# A nanobody against a DUF488 family protein

A tryptophan, with its broad indole ring, stands on a helix in this site on a DUF488 family protein from Phycisphaerae. Around it lie leucines, a methionine, a histidine and several acidic side chains. The binder is a nanobody of 113 residues.

Target sequence: MIKVKHLMDALEPDDGQRLWVEAVGLARDLREWCKVDHVLSHLGPSANLTDWFEKHPDGYDYFRTRYHEALAKSPYKVALQHLAKAAIDENFTLLHTGDDPSQNAASALHEFLSELRAWSPKQEG

Starting nanobody: DVQLVESGGGLVQPGGSLRLSCAASESMSITYIDAWYRQGPGEQRELVAVITYDGRSKYADSVKGRFTISRDNAKNMVYLLMSNLRPEDTAVYYCNRNSFSPWGQGTQVTVSS

Numbering runs sequentially along each chain, without an antibody scheme. All structures and outcomes here are computed, not measured, with each effect judged by comparing predicted interfaces. Every variant is made from the running best and compared with it, and substitutions always refer to the nanobody.

## CDR2 and the target's His6

What happens when T52I in CDR2 is combined with N98Y in CDR3? The pair is predicted to diminish binding greatly. The binder's Thr52 touches the target's His6, Met8 and Thr97, whereas isoleucine keeps only His6 and Met8. Tyr98 gives up asparagine's contact with target Leu30, and binder Ile30 loses its backbone hydrogen bond to target Thr97. The larger side chains may fit poorly, but their effects cannot be separated.

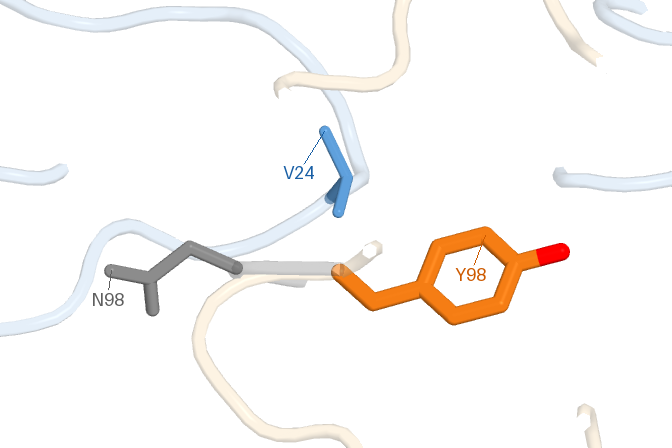
N98Y near target Val24, with the old binder laid onto the new pose, the old side chain gray, the new one orange and target residues blue. Only one of the repeated predictions is pictured each time, with dashes for its possible hydrogen bonds; the discussion ignores those that don't recur across predictions.

How do T52N and Y59E, both in CDR2, fare? The modelled interaction gets much weaker. Asn52 forms a hydrogen bond to target His6 but leaves Met8 and Thr97, while position 59 only grazes target Trp33 either way. Binder Lys58 also loses its hydrogen bond to that tryptophan's backbone. Threonine's compact, branched shape may suit position 52, although the added charge at 59 could share the blame.

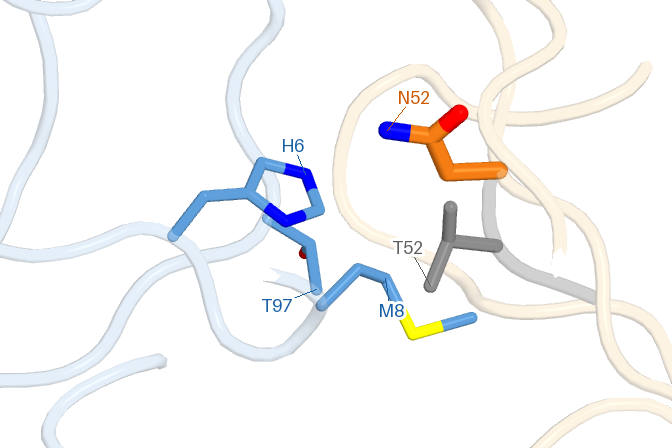
T52N with target His6, Met8 and Thr97.

## CDR1, CDR3 and the target loop around Val24

What comes of T31V in CDR1 together with Y59S? They are predicted to be tolerated, with little net change. Valine replaces threonine's hydroxyl with a methyl group and adds target Ala23 and Thr50 to the existing Val24 contact. Ser59 stays at the margin, and binder Lys58 again loses its hydrogen bond. Gains and losses may cancel, and the starting design remains the running best.

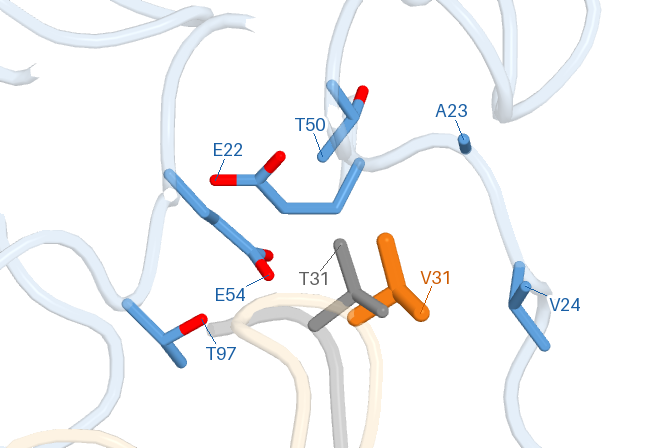
T31V with target Ala23, Val24 and Thr50.

What does N98V do alone? It is disfavored by the calculation. Valine retains target Leu30 and adds Ala27, but in CDR1, Ile30 loses its hydrogen bond to target Thr97 and Thr31 loses target Val24. Position 98 seems to influence how the neighboring loop sits, so a local gain can carry a cost elsewhere.

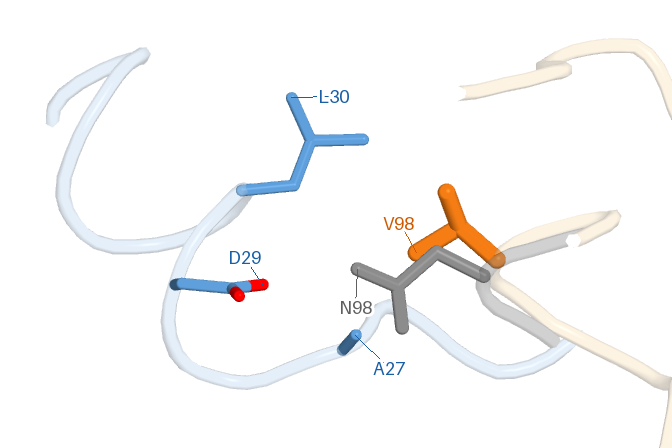
N98V with target Ala27, Asp29 and Leu30.

How does the model respond to F100L in CDR3? Predicted binding is essentially unchanged. Phenylalanine only brushes target Ala27, while leucine lies against Gly25, Leu26 and Ala27. Binder Asn98 also gains a backbone hydrogen bond with target Ala27. These additions bring no overall benefit, for reasons the contacts leave unclear.

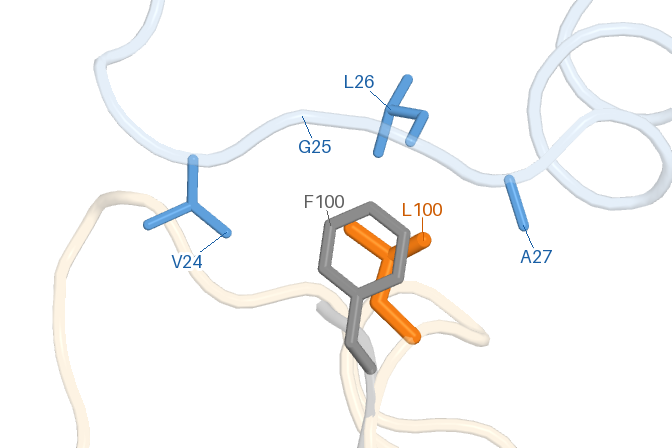
F100L with target Gly25, Leu26 and Ala27.

What follows from T31I and I33F in CDR1? This variant is less likely to bind, by the model. Ile31 reaches target Glu22, Val24 and Thr50. Phe33 extends from isoleucine's contact with target Leu26 to Leu7, Trp20, Leu30 and Thr97 as well. Meanwhile, the binder's framework Tyr37 loses its hydrogen bond to target Asp29. The ring suits this hydrophobic patch chemically, but its bulk may displace other parts of the binder.

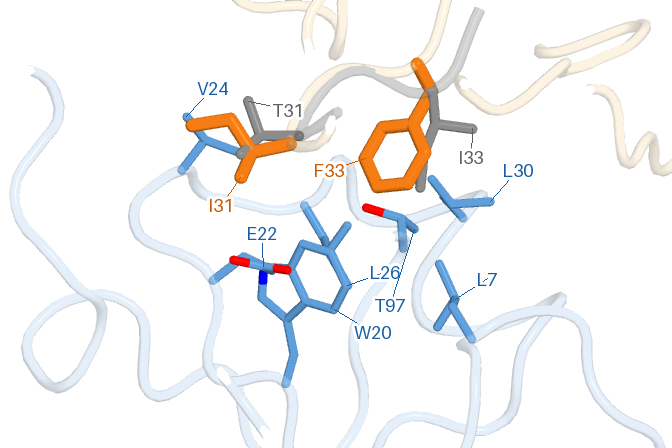
T31I and I33F with target Leu7, Trp20, Glu22, Val24, Leu26 and Leu30.

And what of I33V? The calculation finds it about neutral. Valine keeps target Leu26 and adds Leu30, while binder Asn98 and Ser99 gain hydrogen bonds to target Ala27 and Asp29, respectively. The patch apparently accepts a smaller aliphatic side chain, though the substitution is not carried forward.

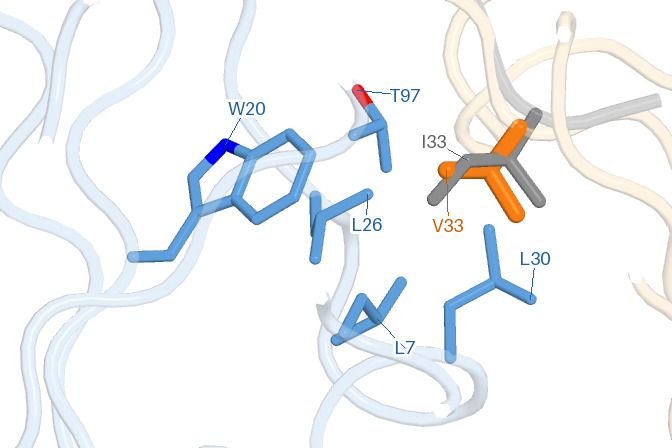
I33V with target Leu26 and Leu30.

What is the effect of S99G in CDR3? It is predicted to boost binding, and this variant becomes the running best. Neither serine nor glycine makes much contact, so the changes lie elsewhere. Binder Asn98 gains the backbone hydrogen bond with target Ala27, Phe100 meets target Leu26, and Ile30 settles against target Thr97. Glycine's conformational freedom may let CDR3 fit more closely. The Ala27 bond cannot be the whole explanation, since it also appears in neutral variants.

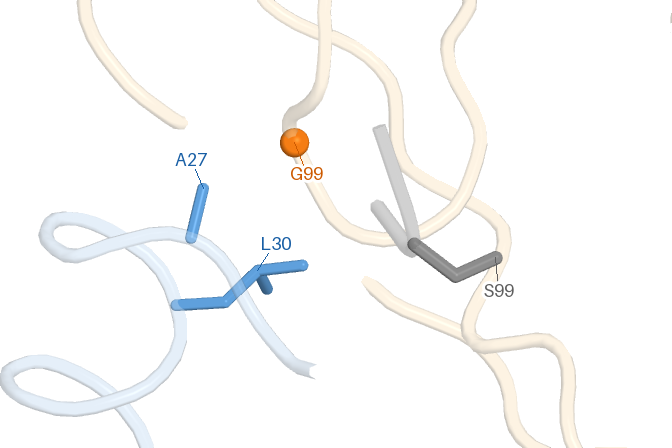
S99G near target Ala27 and Leu30, with the old binder laid onto the new pose.

## The target's Trp33 and the neighboring hydrophobic patch

With Gly99 in place, what does K58F in CDR2 do? The modelled interaction gets weaker. Lysine lies along target Trp33 and donates a hydrogen bond to its backbone. Phenylalanine touches Trp33 and Met8 but cannot supply that bond. The cost may come from fitting a rigid ring into the space, perhaps compounded by the missing bond.

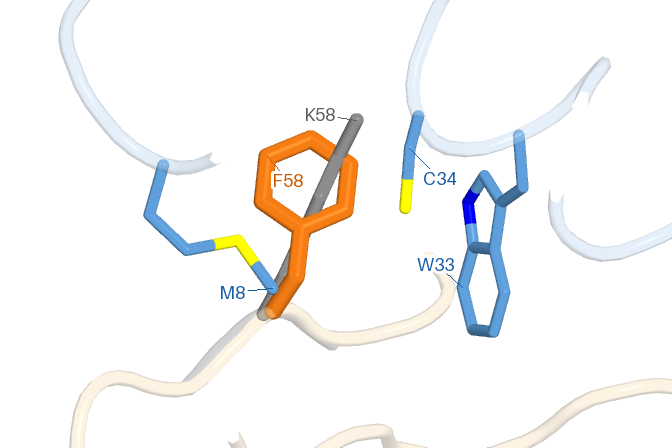
K58F with target Met8, Trp33 and Cys34.

How is I33R received? It is predicted to be severely damaging. In the running best, binder Ile33 nestles among target Leu7, Trp20, Leu26 and Leu30. Arginine loses Leu7 and Leu30, although it reaches Thr97 and bonds to the Gly25 backbone. Binder Ile30 also loses its hold on target Thr97 and Gly98. One new hydrogen bond probably cannot pay for a long, charged side chain in such oily surroundings.

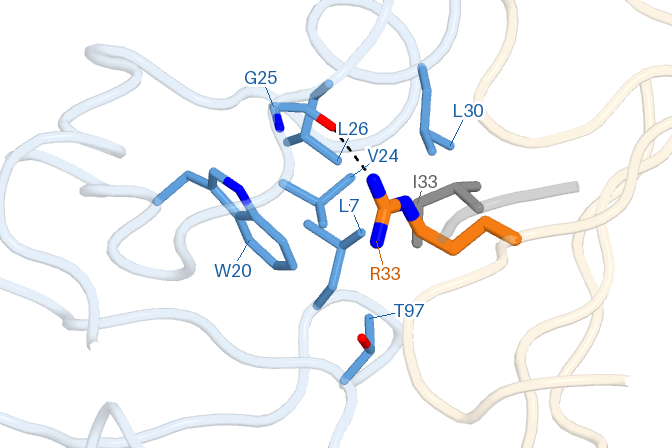
I33R with target Leu7, Trp20, Gly25, Leu26 and Leu30.

What does Y59T change? Predicted binding stays about level. Both side chains merely skim target Trp33. Binder Lys58 loses its hydrogen bond to the Trp33 backbone, which suggests that this bond is dispensable.

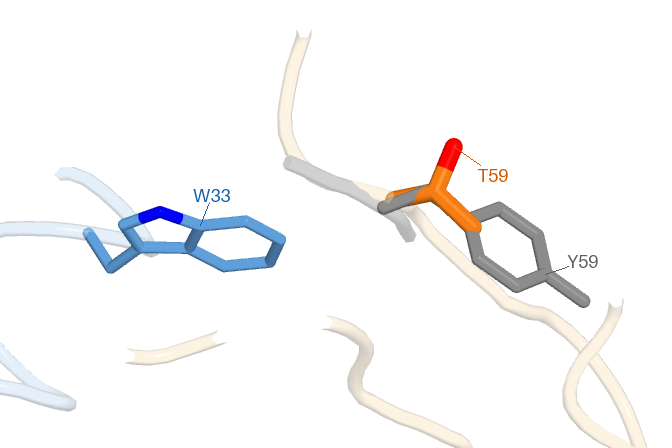
Y59T near target Trp33.

Where do Y59D and N98K lead? The combination is disfavored by the calculation. In the running best, binder Asn98 touches target Val24 and Leu26, with hydrogen bonds to the backbones of Gly25 and Ala27. Lysine keeps Val24 and Ala27 but loses the other contacts. Asp59 remains peripheral, making the loss of asparagine's short amide the likelier cause, though this variant does not isolate it.

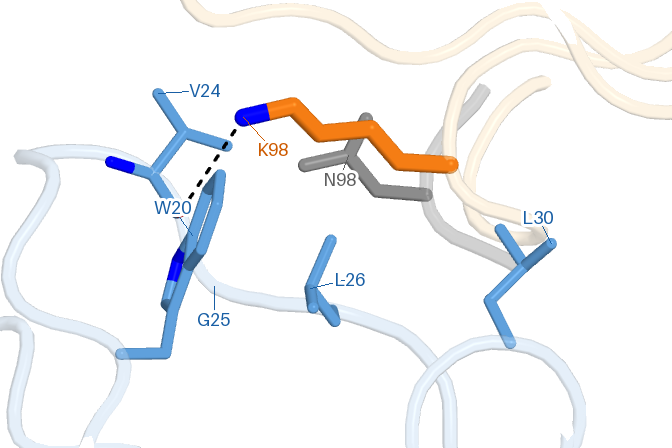
N98K with target Val24, Gly25 and Leu26.

What happens with I33L and D54G, the latter in CDR2? Together they are predicted to be tolerated, without a gain. Leu33 holds target Leu7 and Leu26 but releases Trp20 and Leu30. Gly54 gives up aspartate's hydrogen bond to target His6 and most of its contact with target Asp99. A new bond from binder Arg56 to the target's Met8 backbone may compensate, as may removing an acid from beside another acid.

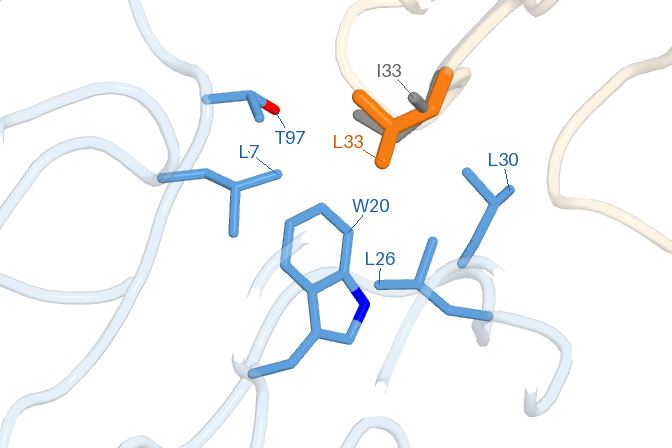
I33L with target Leu7, Trp20, Leu26 and Leu30.

How does V50Y in CDR2 turn out? It is predicted to diminish binding. Tyrosine adds target Leu30 and Cys34 to valine's contacts with Met8 and Trp33. However, binder Ile33 loses target Leu7, Thr52 loses target His6, and Asp54 comes close to the like-charged target Asp99. The ring appears to crowd its neighbors out of position.

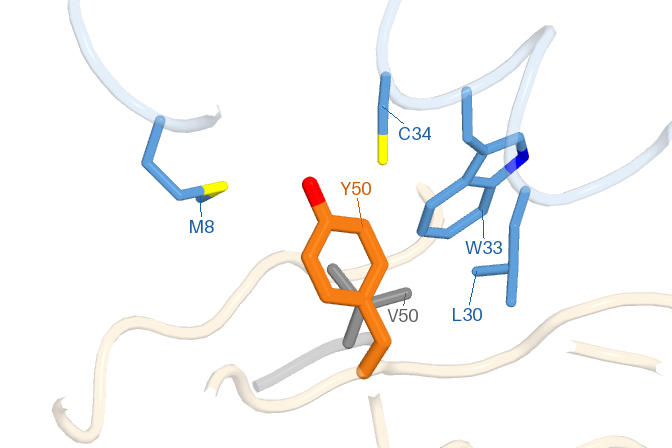
V50Y with target Met8, Leu30, Trp33 and Cys34.

What about K58R with G99Q? The variant is less likely to bind, by the model. Arginine preserves the hydrogen bond to target Trp33 and adds contact with Met8. Gln99 touches target Ala27, while binder Ile30 loses side-chain contact with target Thr97. Giving up the helpful glycine is a plausible cause, though arginine's size may also count.

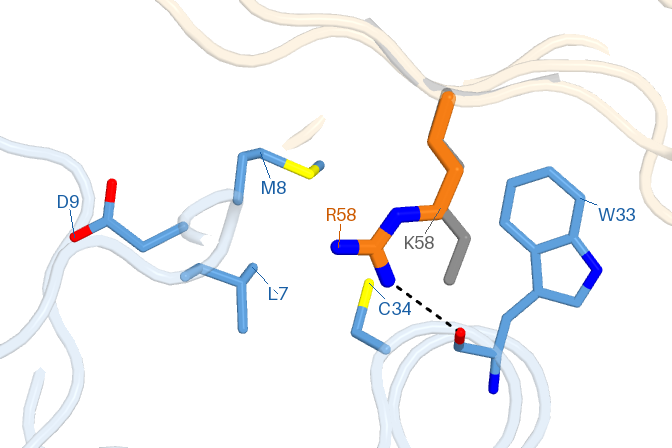
K58R with target Met8 and Trp33.

What does K58N do to the interface? The modelled interaction is about as strong as before. Asparagine loses the hydrogen bond and scarcely reaches target Met8 or Trp33, while binder Ala60 gains contact with Trp33. Since lysine's contacts can be spared here, bulk becomes the better explanation for the result with phenylalanine.

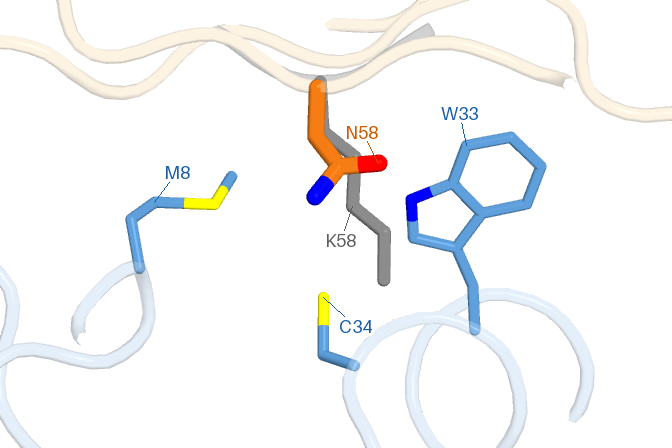
K58N near target Met8 and Trp33.

## The loop edges and the target's acidic residues

How do S29R in CDR1 and F100L behave together? The calculation shows no clear preference. Arg29 rests against target Glu54 but loses serine's hydrogen bond and forms no salt bridge, so opposite charges alone do not guarantee a pairing. Leu100 keeps only target Ala27, whereas phenylalanine in the running best also covers Gly25 and Leu26.

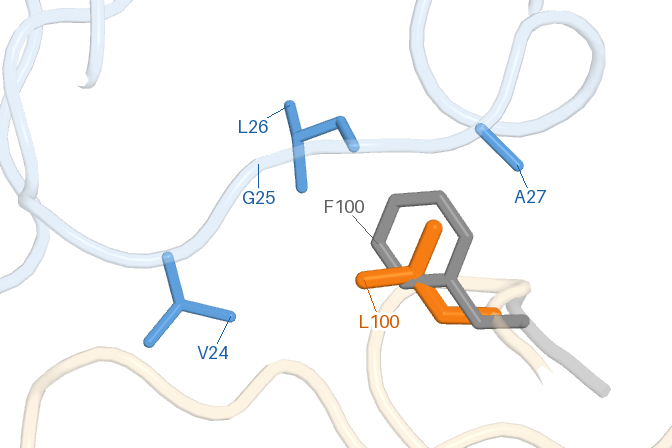
F100L with target Gly25, Leu26 and Ala27.

What results from I30V and T31I in CDR1? They are predicted to be advantageous, and both join Gly99 in the running best. Val30 retains the backbone hydrogen bonds to target Glu54 and Thr97, while its side-chain contact shifts to Glu22. Ile31 keeps target Val24 and exchanges Ala23 for Glu22 and Thr50. Shortening one side chain may make room for enlarging the next. T31I was disfavored alongside I33F, so its company matters, and neither substitution here can take sole credit.

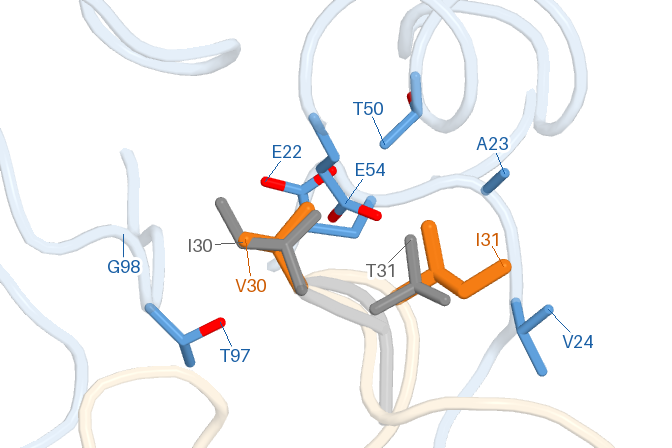
I30V and T31I with target Glu22, Val24, Thr50, Glu54 and Thr97.

What is the outcome of R56T in CDR2 with N98D? The modelled interaction becomes far weaker. Thr56 still touches target His6 and Met8 but loses arginine's salt bridge to Asp9. Asp98 falls away from the target loop, losing the hydrogen bonds to Gly25 and Ala27. Unlike asparagine, charged aspartate has no side-chain hydrogen to donate to a backbone carbonyl. Either loss could matter, and the running best stands.

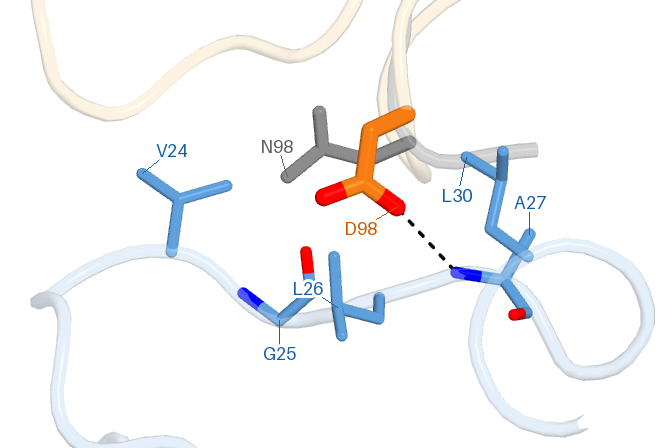
N98D near target Val24, Gly25, Leu26 and Ala27.

## The whole interface

The best design overall carries I30V, T31I and S99G. The calculation favors it over the start by a large margin, and its interface is predicted with confidence.

Final nanobody: DVQLVESGGGLVQPGGSLRLSCAASESMSVIYIDAWYRQGPGEQRELVAVITYDGRSKYADSVKGRFTISRDNAKNMVYLLMSNLRPEDTAVYYCNRNGFSPWGQGTQVTVSS

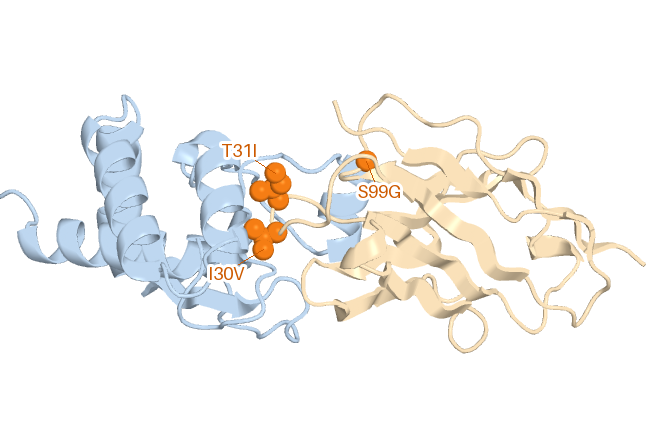
The final complex, with the target pale blue, the binder pale orange and the side chains that differ from the start as orange spheres.

The predictions favor a binder that follows the target loop from Glu22 to Ala27 closely. In CDR3, that means glycine at 99 and asparagine at 98, bonded to the target's Gly25 and Ala27 backbone. Every variant replacing Asn98 is disfavored, although only valine is tested alone. In CDR1, the favored pair is Val30, with backbone bonds to target Glu54 and Thr97, and Ile31, lying over target Val24.

The target's patch of Leu7, Trp20, Leu26 and Leu30 suits a moderate aliphatic side chain at binder position 33. Beside target Trp33, the model prefers valine to tyrosine at binder position 50, with framework Leu47 also covering the indole. Near target His6, Met8 and Asp9, compact Thr52 and salt-bridging Arg56 of the binder seem worth keeping, though the evidence comes from paired substitutions. Binder positions 29, 54, 59 and 100 accept some change, and 58 accepts a smaller polar residue.

The predictions argue against arginine at 33, aromatic rings at 50 and 58 and probably at 33, and charged or hydrophobic replacements at 98. On this target, extra contacts bring no predicted gain when they appear to push neighboring residues out of place.